A binder for this site on dienelactone hydrolase from Actinomycetes has to grip a surface made largely of prolines and other nonpolar residues, spread over helices and loops, with exposed backbone and acidic side chains nearby. The problem is to cover the greasy parts without stranding polar groups away from water. Every structure and outcome here comes from computation, and no affinity is measured.

The target sequence is: MATIALFHSALGVRPGITDAADRLRAAGHDVLVVDQYGGRAFDDYAEASAYVEEVGFPALMQAALDGVGELPDGFVAAGFSNGAGMAEYVATQRRCAGALLFSGALPLAVMGVPGWPAGVPVQIHHGERDPFRHQEWLDAFVAEVRSGGGEVELVEYPVAGHLFTDPSLPAEFDATAAEALWERALAFCDRVTS

The starting design, an 88-residue minibinder, is: MEVLFKKDKGNVPYVVFEFKGMTAYIPLSSFDGKSDEEIEEKLARIVIRAGQDEETAEEKLEYYRENVGDPSLELEDLVRSILEVLLS

Here is the predicted structure of the unmutated complex.
């Protein structure tokens, strides 16, 4: 049983996040969904991106830390897309059991972090044809985790969707890939907290 | 290239810069308790991770230490002076 801090995508807490939390809780984990938008959610990536720019990335970074302030060390930091970056940041600022990243990874330099904490394992899940896929950023982050002595696993899916686990986004959702993702993500959580 | 000091809506003071298409956001609190030399090393590492060649960053840091460094600078001016060399 682990405590998991779960960060949402730029779209906010949508049904995909609620489904993720439900799946993790059904597996016996305590899940804290960190809502950085106060209940606001978006259907459109351009509107969501504009909102992130308006709020400011440093404010989101600080809010991520504040949001996990009540958690004891040893939790898993998990997140989708923009929230994967928040999970990364939290894992560089707190002692985490691991980082579980969905549909993105940011280079640590974006968040002013010079390196990944020693030995903290990472599992990344990413669509192969995701229109937001940034291969140079993925490669840079993977290299940074390895240079810190951590294990990193990149799990890829033959899908074109960005948030392909969110059933409320039918153009992106892929049920087969989502089930495969959760099988692997749950195994990761068990492994890093055992 | 421009090094800017801002305070976001959450009242978090930070420095922001762009390098090779990447924007870096560094909270000033991340420098708390660090010596000038530690700040120099942290910023050089961040710039390397933003895409700067490691040998080039080391040469620029050495240039900074020999020709630019000013131990009387307050934090913001110190960070600005280091980044202006590293990003040049």
């Amino acid at each position: 049983m682990a405590t998991i801090a779960l960060f949402h995508s730029a779209l906010g807490v949508r049904p995909g996040i609620t489904d993720a939390a439900d799946r993790l809780r059904a597996a016996g984990h305590d899940v804290l969904v960190v809502d950085q938008y106060g209940g606001r959610a978006f259907d459109d990536y351009a509107e969501a991106s504009a909102y992130v720019e308006e709020v400011g990335f440093p404010a989101l970074m600080q809010a991520a830390l504040d949001g996990v302030g009540e958690l004891p060390d040893g939790f898993v930091a998990a997140g989708f897309s923009n929230g994967a970056g928040m999970a990364e940041y939290v894992a560089t600022q707190r002692r985490c059991a691991g980082a579980l990243l969905f549909s993105g990874a940011l280079p640590l330099a974006v968040m002013g972090v010079p390196g990944w904490p020693a030995g903290v394992p990472v599992q990344i899940h990413h669509g192969e044809r995701d229109p937001f896929r940034h291969q140079e950023w993925l490669d840079a982050f993977v290299a940074e985790v390895r240079s810190g002595g951590g294990e990193v696993e990149l799990v890829e899916y033959p899908v074109a969707g960005h948030l392909f686990t969110d059933p409320s986004l039918p153009a992106e959702f892929d049920a087969t890939a989502a089930e495969a993702l959760w099988e692997r993500a749950l195994a990761f959580c068990d492994r890093v907290t055992s | 290239m421009e090094v800017l000091f801002k305070k976001d809506k959450g009242n978090v003071p930070y420095v922001v810069f762009e390098f090779k298409g990447m924007t870096a956001y560094i909270p000033l609190s991340s420098f708390d308790g660090k010596s000038d030399e530690e700040i120099e090393e942290k910023l050089a590492r961040i710039v390397i991770r933003a895409g700067q060649d490691e040998e080039t960053a080391e040469e620029k840091l050495e240039y900074y230490r020999e020709n630019v460094g000013d131990p009387s600078l307050e934090l913001e001016d110190l960070v600005r002076s280091i980044l202006e060399v590293l990003l040049s």

The binder meets the target with three strands, a loop and a helix. Each step is made from the best design so far and compared with it.

The first step changes arginine 49 to lysine in the binder's helix, where the arginine rests against target Glu144. Predicted affinity is lower, and the starting design stays. No reliable bound arrangement emerges, which suggests that positive charge alone cannot stand in for arginine.

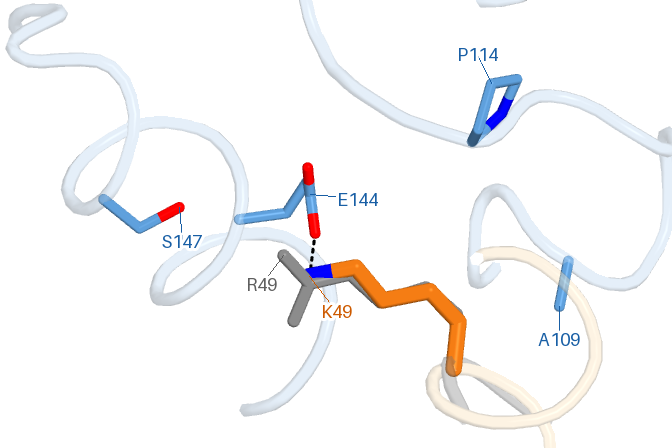
Arginine 49 (gray, old) to lysine (orange, new), with target Ala109, Pro114, Glu144 and Ser147 in blue. Dashes in these pictures mark polar contacts in a single prediction; a bond that most other predictions lack is treated as absent in the text.

On the third strand, the next step changes proline 27 to tryptophan, replacing a contact with target Met61. By the model, this variant is less likely to bind. Its placement is uncertain, perhaps because the broad, rigid ring does not fit.

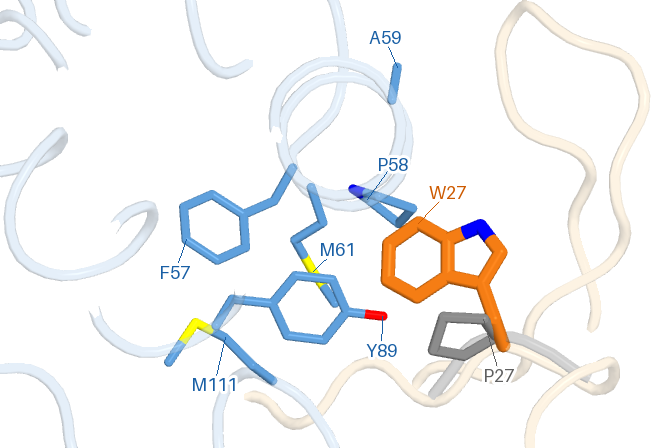
Proline 27 to tryptophan, overlaid on the earlier pose, with target Pro58, Met61 and Tyr89.

Changing lysine 42 to phenylalanine alters a helix residue lying against target Pro114. Predicted affinity is much higher, and Phe42 is carried forward. The partner is still Pro114, but an aromatic face probably covers a proline ring better than a flexible, charged chain does.

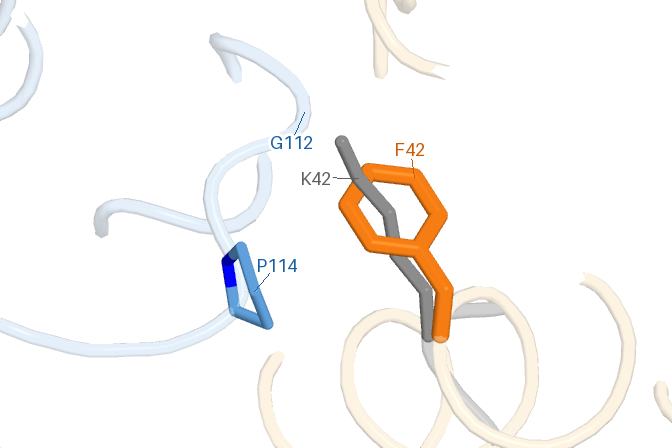
Lysine 42 to phenylalanine, with target Gly112 and Pro114.

Next comes alanine 24 to phenylalanine, at a third-strand position that only grazes target Ala109 and Val110. The model finds binding far less likely. It gives no dependable complex, and a ring here may keep the strand from approaching the target.

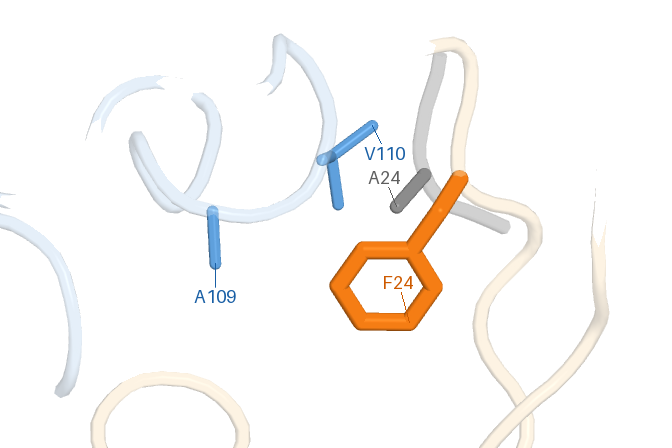
Alanine 24 to phenylalanine, with target Ala109 and Val110.

In the helix, isoleucine 46 to leucine reshapes a side chain touching target Ala109, Gly112 and Pro114. The result is a much lower predicted affinity. Leucine keeps the first two contacts but loses Pro114, although binder Arg49 now touches that proline and hydrogen-bonds to its backbone. Where the side chain branches seems to matter, even at equal size.

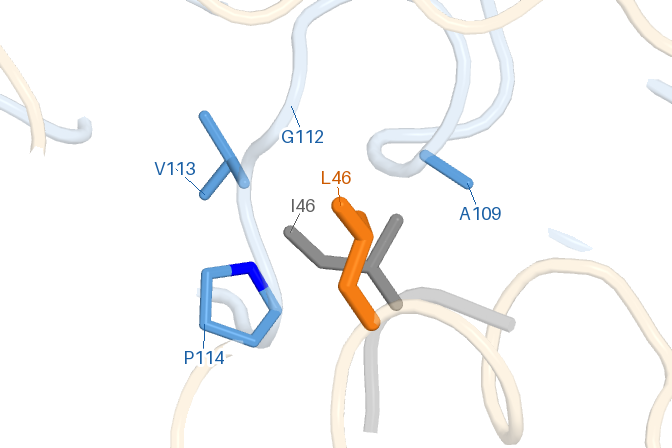
Isoleucine 46 to leucine, with target Ala109, Gly112, Val113 and Pro114.

The following step changes valine 12 to isoleucine on the second strand, against target Gln62. Predicted affinity is about the same, so valine stays. Isoleucine also reaches target Pro58, while binder Arg49 trades a salt bridge with target Glu144 for a hydrogen bond to target Ser147. An added contact need not improve a design.

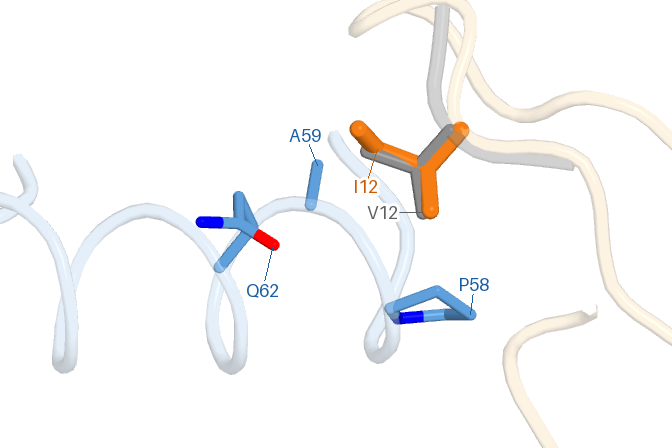
Valine 12 to isoleucine, with target Pro58, Ala59 and Gln62.

With alanine 50 to glutamate, a helix position that brushes target Ala109 becomes acidic. Computed affinity is far lower. The binder has no clear placement, possibly because a charge is costly beside this nonpolar stretch.

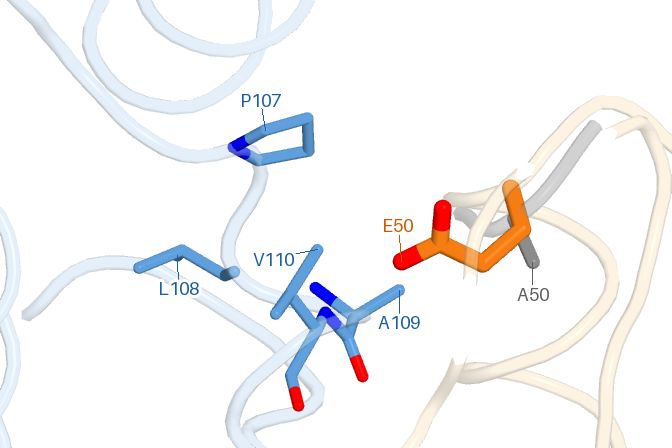
Alanine 50 to glutamate, overlaid on the earlier pose, with target Pro107, Leu108, Ala109 and Val110.

Another step changes tyrosine 25 to valine on the third strand. The tyrosine lies against target Phe57 and Pro58, and its backbone hydrogen-bonds to the backbones of target Val110 and Gly112. This design is much less likely to bind, by the model, and has no convincing pose. Valine could make the same backbone bonds, so the lost ring is the likelier cause.

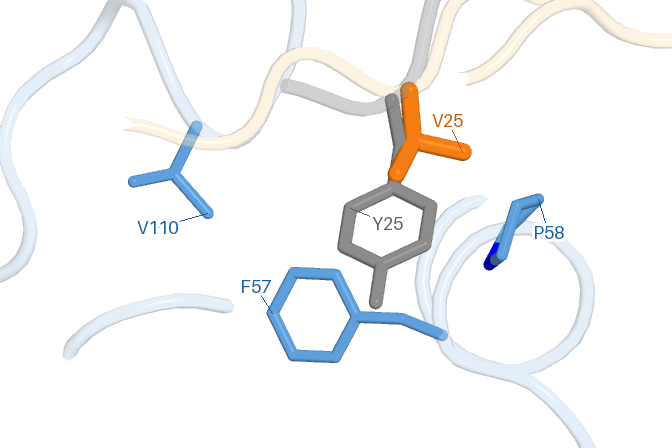
Tyrosine 25 to valine, overlaid on the earlier pose, with target Phe57, Pro58 and Val110.

Two changes then come together: lysine 9 to aspartate, in a loop where the lysine forms a salt bridge with target Glu54, and phenylalanine 42 to lysine, against target Pro114. Predicted affinity drops sharply, and no trustworthy complex appears. Undoing the earlier gain at position 42 probably contributes, and Asp9 may repel target Glu54, but their shares cannot be separated.

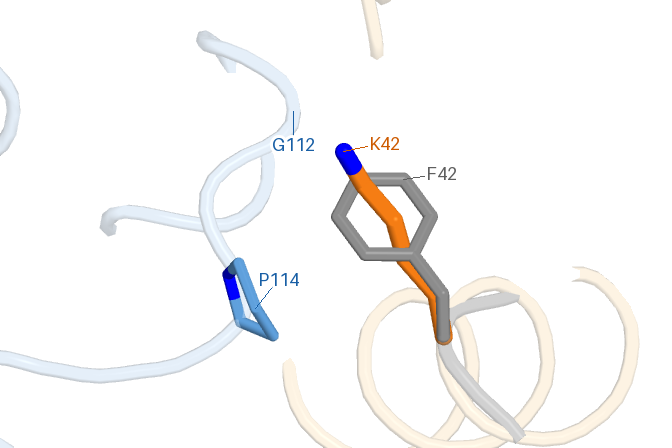
Phenylalanine 42 to lysine, overlaid on the earlier pose, with target Gly112 and Pro114.

Alanine 50 to tyrosine returns to the light contact with target Ala109. The model rates binding as far less likely and cannot place the binder with any certainty. Tyrosine is uncharged, so bulk is the more plausible problem here.

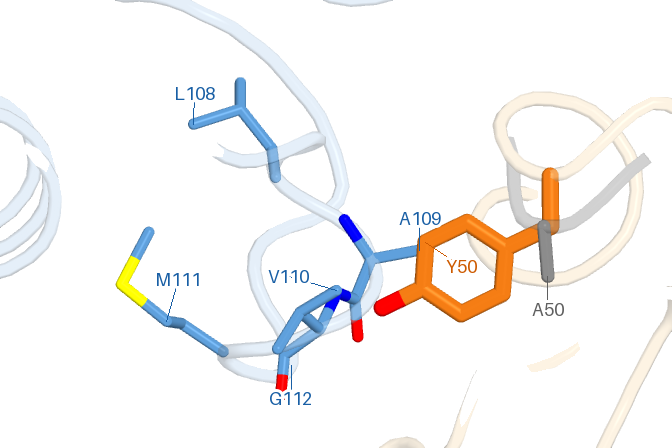
Alanine 50 to tyrosine, overlaid on the earlier pose, with target Leu108 through Gly112.

Back on the third strand, proline 27 to leucine replaces the residue touching target Met61. Predicted affinity is higher, and Leu27 joins Phe42. Leucine keeps Met61 and adds target Pro58, Gln62 and Tyr89. It appears to fill a space that proline underfills and tryptophan overfills.

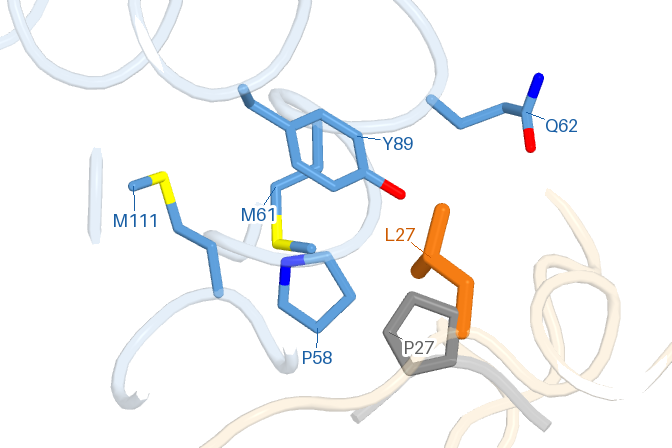
Proline 27 to leucine, with target Pro58, Met61, Gln62 and Tyr89.

Next door, isoleucine 26 to histidine alters the side chain resting on target Gly112. Modelled affinity is much lower, with no well-defined pose. A polar ring may be a poor cover for the backbone that glycine leaves exposed.

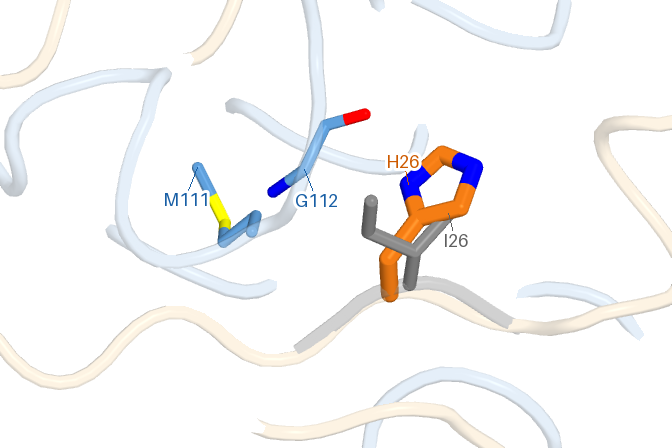
Isoleucine 26 to histidine, with target Met111 and Gly112.

A paired step in the helix changes arginine 45 to glutamate, against target Pro114, and alanine 50 to glutamine, at the fringe of target Ala109. Predicted affinity is essentially unchanged, and neither is kept. Both positions retain their contacts, and binder Arg49 gains packing against target Pro114. In this setting, then, position 50 accepts something larger than alanine, perhaps because glutamine is both neutral and flexible.

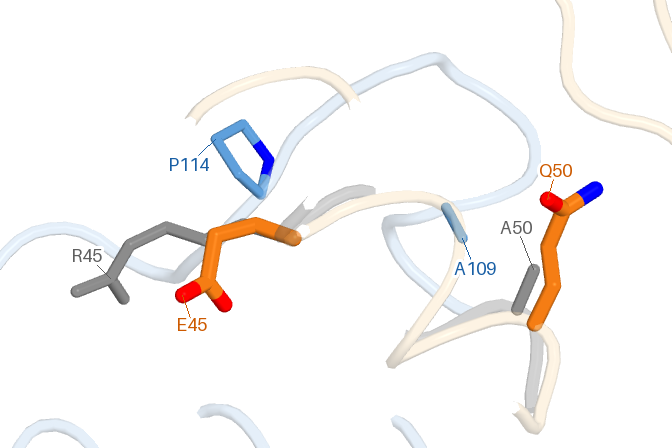
Arginine 45 to glutamate and alanine 50 to glutamine, with target Ala109 and Pro114.

On the first strand, aspartate 8 to alanine replaces a residue that touches target Ala59 and hydrogen-bonds to its backbone. By the model, the variant is more likely to bind, and Ala8 is kept. Alanine sits against target Pro58 and Ala59, while binder Lys9 gains contact with target Val55. Shedding a charge beside nonpolar residues may be worth more than the hydrogen bond.

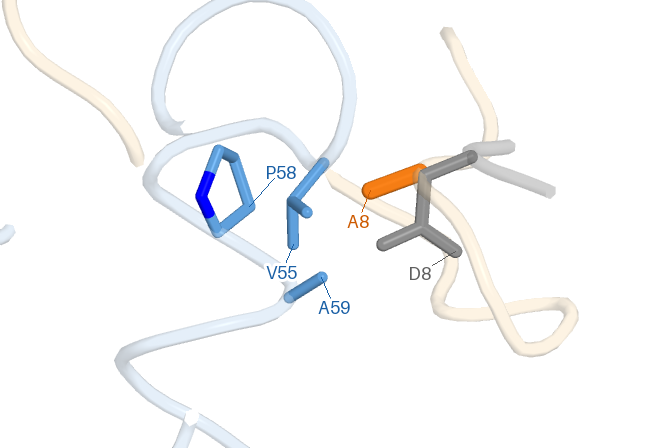
Aspartate 8 to alanine, with target Val55, Pro58 and Ala59.

Alanine 8 to valine then enlarges that side chain against target Pro58 and Ala59. Predicted affinity is lower, so alanine stays. Valine touches the same residues, but binder Lys9 loses target Val55, suggesting that the extra bulk nudges the neighboring loop away.

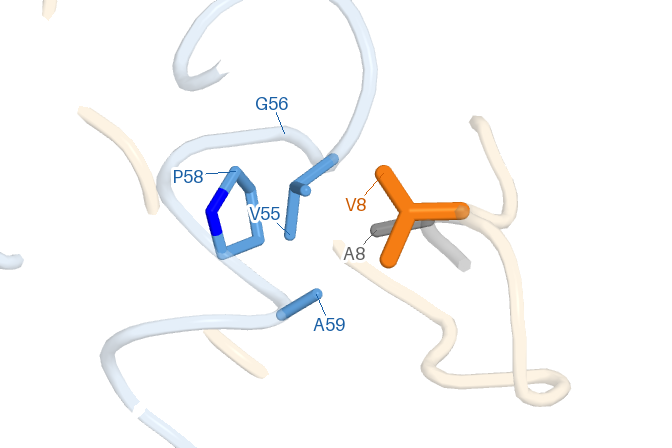
Alanine 8 to valine, with target Val55, Gly56, Pro58 and Ala59.

The next step combines methionine 22 to isoleucine, on the third strand, with arginine 49 to glycine. The methionine touches target Pro107 and Val110, while the arginine touches target Glu144 and hydrogen-bonds to the backbone of target Pro114. Together they give a higher predicted affinity, and both are kept. Ile22 meets target Trp137 instead, Gly49 only skims target Ala109, and binder Ile46 gains contact with that alanine. Neither change can be credited alone, but arginine is evidently dispensable in this combination, even though lysine was a poor substitute earlier.

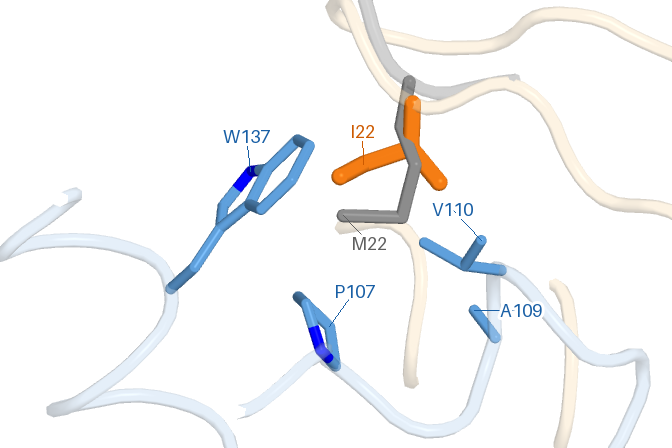
Methionine 22 to isoleucine, with target Pro107, Ala109, Val110 and Trp137.

This variant is the best overall, with a confidently modelled interface and a far higher predicted affinity than the start. It differs by Ala8, Ile22, Leu27, Phe42 and Gly49.

Its sequence is: MEVLFKKAKGNVPYVVFEFKGITAYILLSSFDGKSDEEIEEFLARIVIGAGQDEETAEEKLEYYRENVGDPSLELEDLVRSILEVLLS

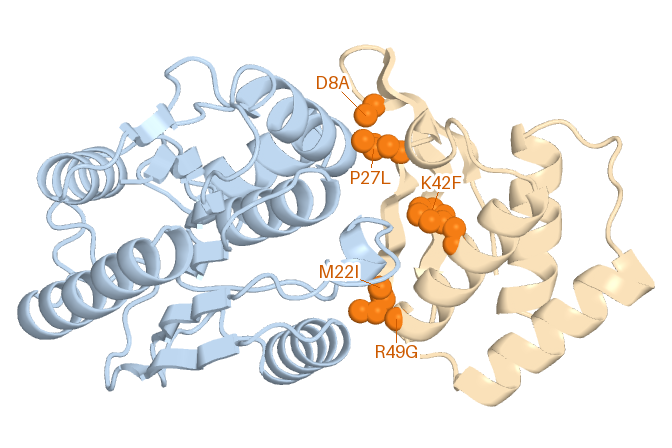
The final complex, with the target pale blue, the binder pale orange and side chains that differ from the start as orange spheres.

For this target, the predictions favor closely fitted nonpolar side chains around a strand that pairs with the backbone of target Val110 and Gly112. On that binder strand, they favor aromatic Tyr25 over target Phe57 and Pro58, nonpolar Ile26 on target Gly112, and medium-sized Leu27 beside target Met61. In the helix, aromatic Phe42 and beta-branched Ile46 cover target Pro114. Alanine suits binder positions 8 and 24, while Ile22 and Gly49 are supported only as a pair. The predictions argue against large rings at binder positions 24, 27 and 50, acids at 8 and 50, valine at 8 and 25, histidine at 26, leucine at 46, and lysine at 42 and 49.